The target is Ena/VASP-like protein.

Target sequence: MLTHTLFLLLSVSSEQSICQARASVMVYDDASKKWVPIKPGQQGFSRINIYHNTANNTFRVVGVKLQDQQVVINYSIVKGLKYNQATPTFHQWRDARQVYGLNFASKEEATTFSNAMLFALNVLKKWGDGSF

Starting nanobody (VHH), numbered sequentially along its chain: EVQLVESGGGLVQAGGSLRLSCAASGFLFSDFVMTWYRQAPGKEREWVAAILAGGKTLYADSVKGRFTISRDNSKNTVYLQMNSLKPEDTAVYYCNVITLGSGGQTQEYWGQGTQVTVSS

Co-folded model of the target and the binder:
């Protein structure tokens, strides 16, 4: 049902996927000092896409669990997001509210995703704020 | 050290074509997105085209159908074929890459730019 609804939204929008990668989606729980699955009790890999809306140059990260096709993340990429490669296969980013982590199935998939994320962040960046 | 060197700019009549090149060194070229930006006098820099590591290409709406980005990983070079040029394409064109360095920090690099002037 959610997968069907997401498909219909993509069919009527200017969004296109700019990468696909398999990863487990994690969030950092500051209380326990541990990485935990973003959905409690939902471990395992999701197919992660970054969608580019070409009409307004916005981007979002959408993860769909491979086993049951449930959406586990639908994250609008914000200007100023801090992206970090913690290991070759574990990348993370944070905004003002939360720290997100992706445990990728392979180094190749991690590189594919990070390249697309870095492109998205660069498109969102204003020249005036980063002038040399 | 990372270096990006653009070339191929010049003066061209409206409706003409130019091919820009960006020679890259100092990083594992095939792993990273290569991007073209442009900046006209008195205007903010704007994104033009990008080519992802896997070869997928993306274009700003203003150049779609007229410009083609490509890469040759054996020569560490990215190209921008610009056709049907218009006076509003007049700008300095910049090649760009963002890399992930040791420790996972992003580092951004720009070339010095190449001037494209389209006369009416």
């Amino acid at each position: 049902m959610l997968t069907h609804t997401l498909f219909l939204l993509l069919s009527v929008s200017s969004e296109q996927s700019i990468c696909q990668a398999r990863a487990s989606v994690m969030v950092y729980d500051d209380a326990s000092k541990k990485w935990v699955p973003i959905k409690p009790g939902q471990q395992g890999f999701s197919r992660i896409n970054i969608y580019h809306n070409t009409a307004n140059n916005t981007f979002r990260v959408v993860g769909v669990k491979l086993q049951d096709q449930q959406v586990v993340i639908n994250y609008s990429i914000v200007k100023g997001l801090k992206y970090n490669q913690a290991t070759p296969t574990f990348h993370q980013w944070r905004d003002a509210r939360q720290v997100y982590g992706l445990n990728f199935a392979s180094k190749e998939e991690a590189t594919t995703f990070s390249n697309a994320m870095l492109f998205a962040l660069n498109v969102l960046k204003k020249w005036g704020d980063g002038s040399f | 050290e990372v270096q990006l060197v653009e070339s191929g700019g010049g003066l061209v009549q409206a409706g003409g074509s130019l091919r820009l090149s960006c020679a890259a060194s100092g990083f594992l070229f095939s792993d990273f997105v290569m991007t073209w930006y442009r900046q006209a006098p008195g205007k903010e820099r704007e994104w033009v085209a990008a080519i992802l590591a896997g070869g997928k290409t993306l274009y700003a709406d203003s150049v779609k159908g007229r410009f083609t980005i490509s890469r040759d990983n054996s020569k560490n070079t990215v190209y921008l074929q610009m056709n049907s040029l218009k006076p509003e394409d007049t700008a300095v064109y910049y090649c760009n890459v963002i890399t992930l360095g040791s420790g996972g920090q992003t580092q951004e690099y720009w070339g010095q730019g190449t001037q494209v002037t389209v006369s009416s």

All structures and binding effects described here come from computation rather than measurement.

## Step 1: positions 53 and 108

What happens when the starting nanobody takes A53D in CDR2 and E108D in CDR3?

The pair is predicted to boost binding greatly, and this design becomes the template, the best so far and the basis for further substitutions. Where A53 only grazes the target's N115, aspartate offers a carboxylate that hydrogen bonds to its amide. The binder's D108, though shorter than glutamate, keeps the salt bridge to target K125, and framework D61 gains contact with target T54. The new hydrogen bond is a plausible source of the gain, but the two substitutions are not tested separately.

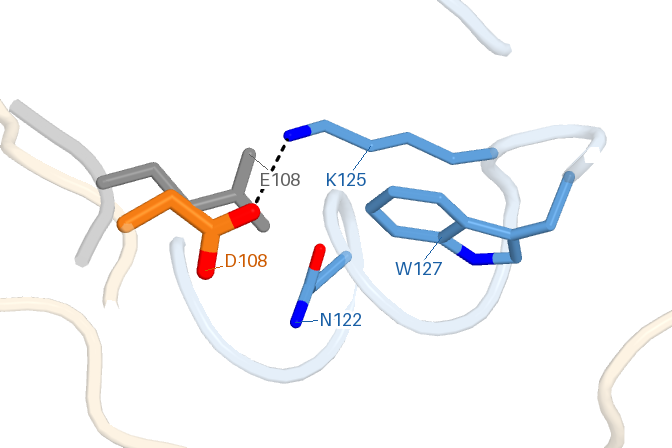
E108D near target N122, K125 and W127, with the old side chain in gray, the new one in orange and target residues in blue. The close-ups each come from a single predicted structure, whose polar contacts are dashed; a bond that most other predictions lack is treated as absent in the text.

## Step 2: positions 32 and 96

How does the template respond to F32S in CDR1 with N96M in CDR3?

The variant is predicted to bind far worse and is dropped. In the template, F32 lightly brushes target N115, while N96 hydrogen bonds to target N122. The variant cannot be placed reliably on the target, so its contacts are unknown. Methionine lacks the amide for that bond and serine removes an aromatic ring that may support CDR1, so either could be responsible.

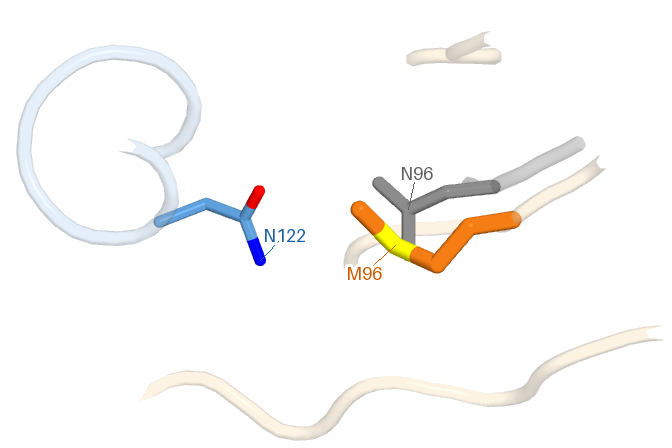
N96M beside the target's N122.

## Step 3: positions 50 and 56

What do A50N and K56R, both in CDR2, do together?

They are predicted to destabilize the complex severely, so the template stays. Its A50 rests against target F119 and its K56 against target I18, but no dependable arrangement emerges for the variant. A polar amide may suit the phenyl ring less well than a methyl group does, although arginine's broader tip could also be at fault.

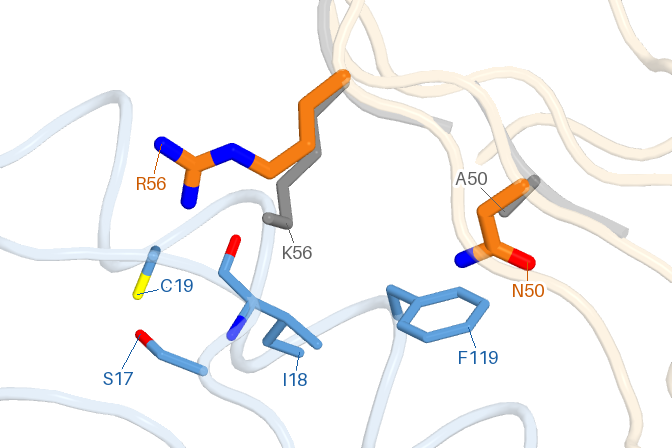
K56R and A50N laid onto the template's pose, with target S17, I18, C19 and F119.

## Step 4: position 33

What is the effect of V33L alone, in CDR1?

It is computed to be highly unfavorable in this template, which keeps its valine. V33 lies against the target's N115 and F119, whereas the leucine variant has no trustworthy placement. Leucine is also hydrophobic and only one carbon larger, and the contacts do not explain so large a loss.

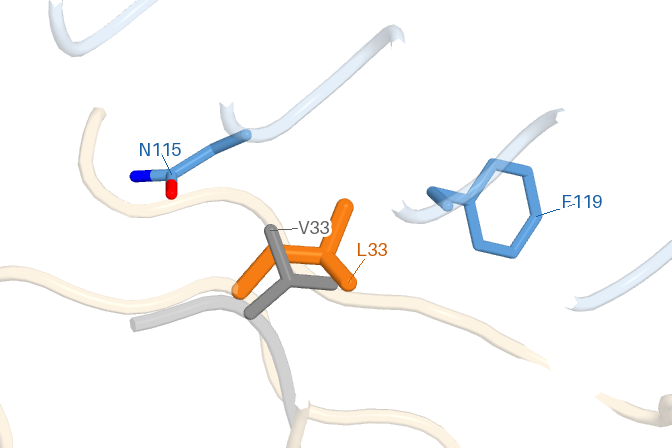
V33L with the target's N115 and F119.

## Step 5: positions 58 and 106

How does L58Y in CDR2 fare alongside T106L in CDR3?

This design is predicted to bind much more weakly, and neither substitution is kept. The template's L58 sits on a hydrophobic patch formed by target I18 and F119, and its T106 meets target L118. How the variant would sit is uncertain. Tyrosine's larger, hydroxyl-tipped ring may fit the patch poorly, but its effect cannot be separated from that of T106L.

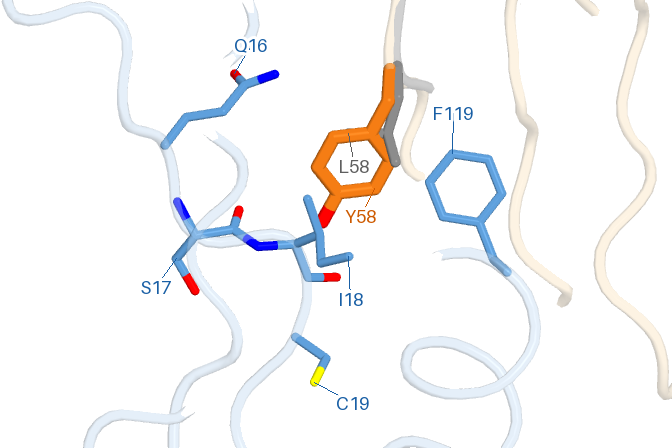
L58Y overlaid on the template's pose, among target Q16, S17, I18, C19 and F119.

## Step 6: positions 33 and 56

What if CDR1 takes V33D while CDR2 takes K56Y?

The combination is predicted to diminish binding sharply, leaving the template unchanged. V33 contacts target N115 and F119, and K56 contacts target I18, but their replacements yield no reliable complex. Burying a carboxylate against a phenyl ring is generally costly, which makes D33 a reasonable suspect without clearing Y56.

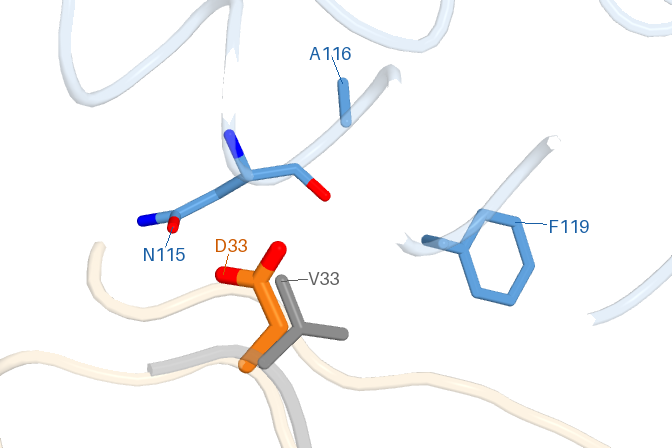
V33D superimposed on the template's pose, near target N115, A116 and F119.

## Step 7: position 100

What comes of L100Q in CDR3?

It is predicted to stabilize the complex and joins the template. Leucine offers only packing against the target's Q85 and L118. Glutamine keeps the L118 contact and hydrogen bonds to target Q85, S114 and N115. This largely polar patch appears to suit a side chain with a nonpolar stem and an amide tip that can both donate and accept hydrogen bonds.

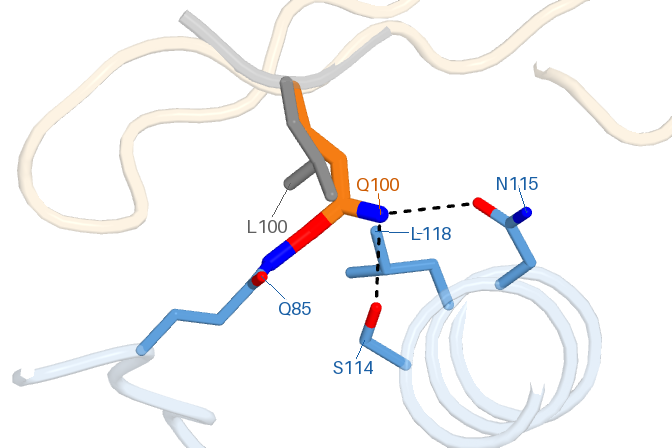
L100Q with target Q85, S114, N115 and L118.

## Step 8: positions 31 and 53

Where does pairing D31G in CDR1 with D53T in CDR2 lead?

The result is computed to be very unfavorable and is set aside. Both aspartates hydrogen bond to the target's N115, D31 through its backbone. With both replaced, the nanobody has no well-defined position on the target, perhaps because two links to the same residue are disturbed at once.

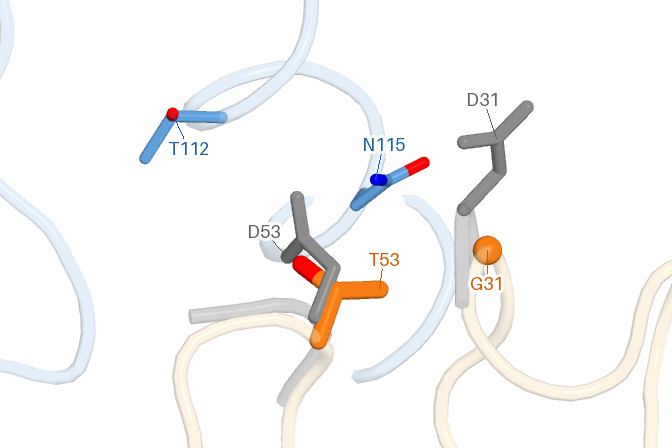
D53T and D31G, shown with target T112 and N115.

## Step 9: position 53

What does D53T do by itself?

Even alone, it is predicted to diminish binding greatly, so D53 stays. The template's aspartate hydrogen bonds to target N115, while the variant's complex is too uncertain to read. Threonine can form hydrogen bonds too, but its hydroxyl lies closer to the backbone and may not reach this partner.

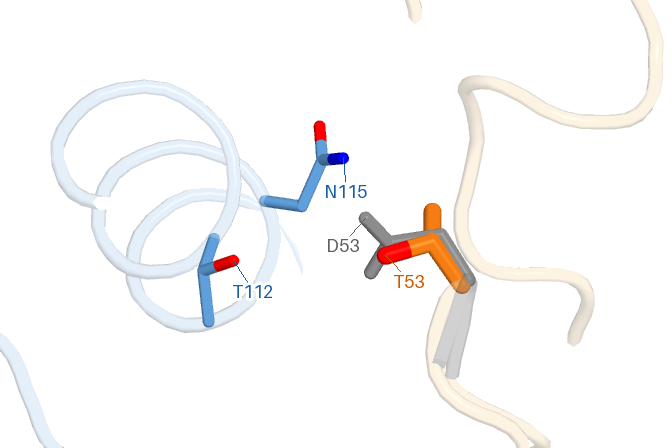
D53T beside target T112 and N115.

## Step 10: position 31

And what about D31G by itself?

This variant is also predicted to bind far worse, and D31 is retained. The backbone hydrogen bond to target N115 fades to a marginal contact. The binder's Q100 also loses its bonds to target S114 and N115, although K56 gains one to the backbone of target S17. Since glycine has the same backbone bonding groups, the likely problem is added flexibility that lets CDR1 drift out of position.

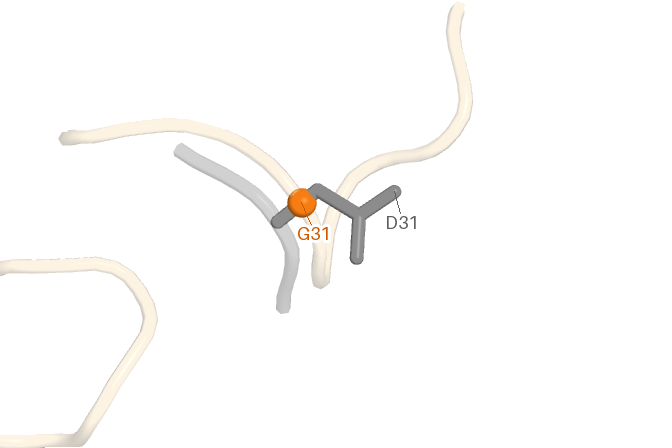
D31G, with no target residue near enough to be drawn.

## Step 11: positions 32 and 33

How do the CDR1 neighbors F32K and V33L behave together?

The design is predicted to bind more tightly, and both substitutions enter the template. Their own contacts hardly change: K32 skims target N115 as phenylalanine does, and L33 meets target N115 and F119 as valine does. Elsewhere, the binder's T35 gains contact with target F119, and its W47 and D53 gain hydrogen bonds to target N57 and T112, respectively. Meanwhile Q100 loses its bonds to target S114 and N115, and T106 leaves target L118.

This pattern suggests a small shift of the whole interface. V33L alone is computed to be highly unfavorable in step 4, so its effect seems to depend on context, which now includes both K32 and Q100.

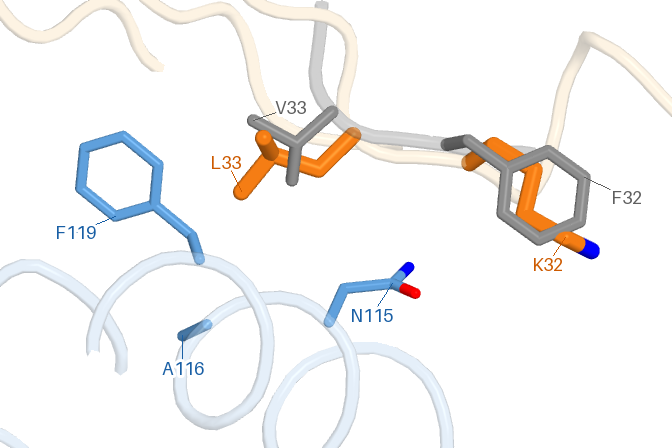
V33L and F32K near target N115, A116 and F119.

## Step 12: positions 52 and 58

What follows from placing L52I and L58R in CDR2?

Together they are predicted to destabilize the complex greatly, and both are discarded. L52 makes only glancing contact with target I18, C19 and T112, whereas L58 lies against target I18 and F119. The variant gives no credible binding geometry. Arginine's charge probably suits that hydrophobic patch poorly, though the altered branching at position 52 may matter too.

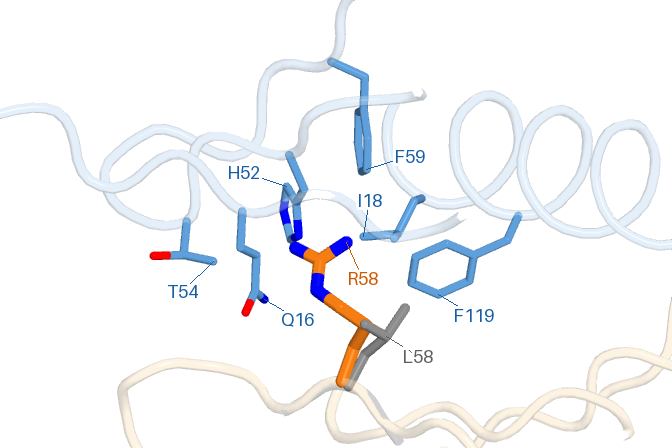
L58R laid onto the template's pose, with target Q16, I18, H52, T54, F59 and F119.

## Step 13: positions 31 and 50

How do D31N in CDR1 and A50G in CDR2 affect the design?

It is predicted to bind much more weakly, so the template stands. D31 supplies a backbone hydrogen bond to target N115, and A50 touches target F119; the new contacts cannot be established. Glycine removes the methyl group that meets the ring, and asparagine removes a charge, but neither effect is isolated here.

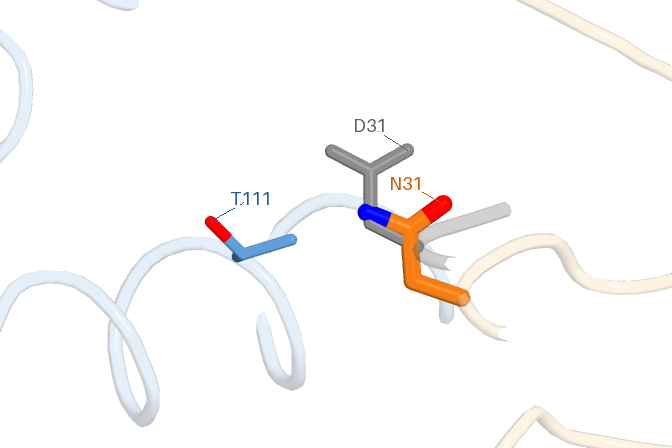
D31N with the target's T111.

## Step 14: positions 28 and 53

What happens when L28T in CDR1 accompanies D53T?

The pair is computed to be strongly unfavorable and is not carried forward. Binder position 28 makes no lasting target contact with either side chain. D53 packs against target T112 and hydrogen bonds to both T112 and N115, whereas threonine merely grazes N115. The binder's T35 also loses contact with target F119. Read alongside step 9, this points to the lost bonds at position 53.

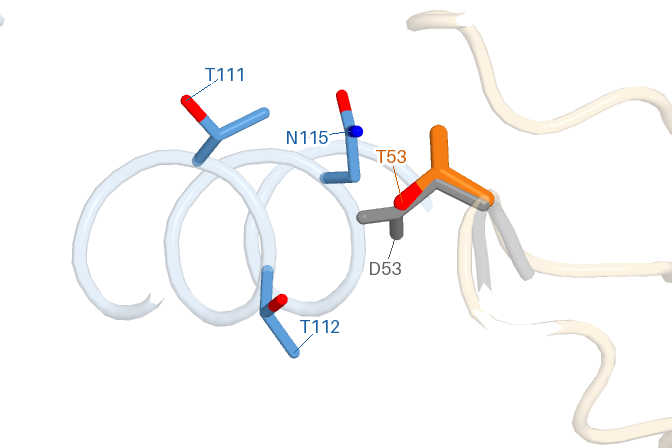
D53T among target T111, T112 and N115.

## Step 15: positions 33 and 52

What is the result of L33F in CDR1 with L52V in CDR2?

The substitutions are predicted to diminish binding substantially, and both leucines stay. F33 keeps the contacts with target N115 and F119 and adds A116, while V52 gives up leucine's faint contacts with target I18, C19 and T112. The binder's L58 and T106 gain packing against target Q16 and L118, respectively. However, all three contacts gained in step 11 disappear, including the hydrogen bonds to target N57 and T112. The extra packing apparently fails to compensate, and either substitution could cause the shift.

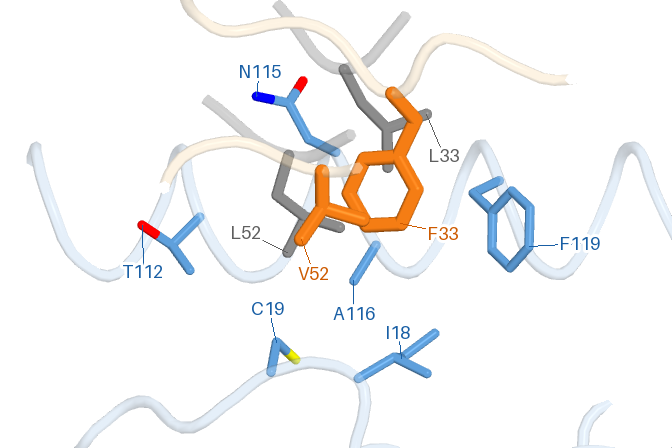
L33F and L52V with target I18, C19, T112, N115, A116 and F119.

## Step 16: position 108

What does D108N in CDR3 do?

It is predicted to boost binding and becomes part of the template. Aspartate's salt bridge to target K125 gives way to a hydrogen bond with target N122 and packing against target W127. The binder's framework R45 also gains a backbone-to-backbone hydrogen bond with W127. A neutral amide is easier to bury beside an aromatic ring than a carboxylate is, which may explain why the trade pays.

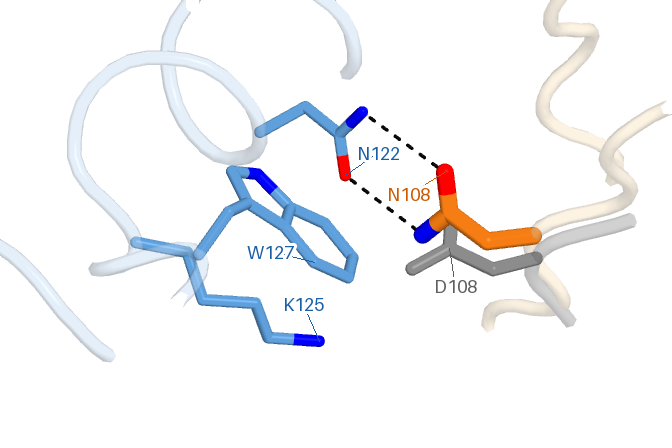
D108N near target N122, K125 and W127.

## Step 17: positions 53 and 58

How do D53Y and L58I, both in CDR2, compare with the template?

The variant is predicted to bind about equally well, and the template is kept. Tyrosine gives up aspartate's contacts with target T112, but lies against the target's E108 and T111 and makes a backbone hydrogen bond to its N115. I58 covers target I18 and F119 as leucine does. The binder's L33 adds a backbone hydrogen bond to target N115, and its L52 settles against target N115 and A116. These gains may offset the losses, with tyrosine preserving a bond to N115 where threonine does not.

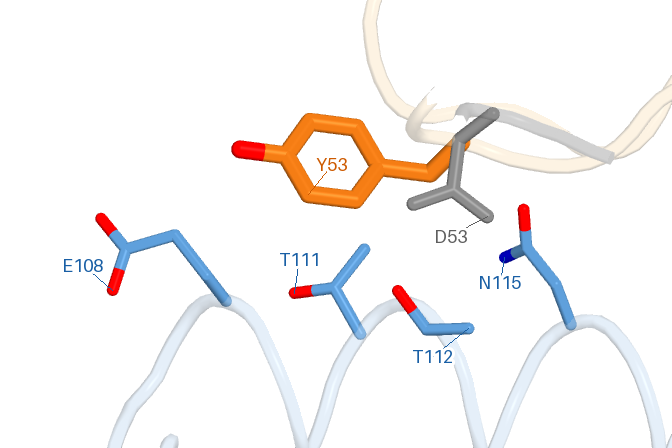
D53Y with the target's E108, T111, T112 and N115.

## The resulting design

Which design comes out best overall?

The template from step 16 does, and it is predicted to bind far better than the starting nanobody, with a confidently modelled interface. It carries F32K, V33L, A53D, L100Q and E108N, the last reached by way of aspartate.

Its sequence: EVQLVESGGGLVQAGGSLRLSCAASGFLFSDKLMTWYRQAPGKEREWVAAILDGGKTLYADSVKGRFTISRDNSKNTVYLQMNSLKPEDTAVYYCNVITQGSGGQTQNYWGQGTQVTVSS

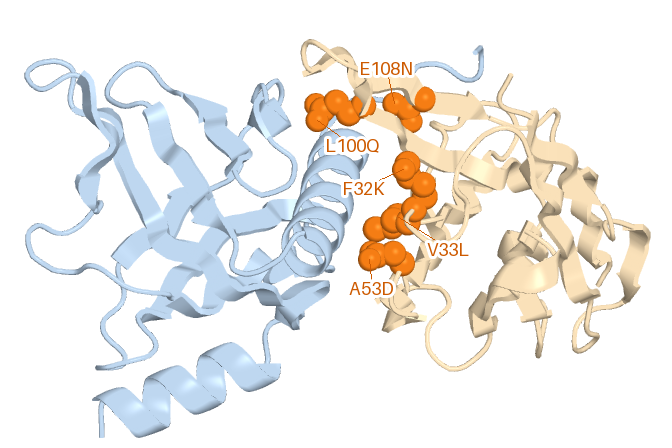
The whole final complex, with the target in pale blue, the binder in pale orange and side chains that differ from the start as orange spheres.

What does this target want from a binder?

The predictions favor nonpolar cover for target F119 and I18, supplied by the binder's L33, W47, A50 and L58, with K56 alongside. Isoleucine also appears acceptable at position 58. Around target N115 they favor hydrogen bonds, from the backbone of D31 and from position 53, where aspartate serves and tyrosine with I58 does about as well. In CDR3 they favor neutral amides: Q100 by target Y83, Q85 and L118, and N108 by target N122 and W127. The binder's Y37, R45, D61, I98 and W110 complete the interface, though none is varied.

The predictions argue most directly against glycine at binder position 31 and threonine at 53. Evidence from paired substitutions also cautions against aspartate or phenylalanine at 33, tyrosine or arginine at 58, and replacing A50, L52 or N96. Leucine at 33 is favored only in designs that also carry K32 and Q100, so those three are best kept together.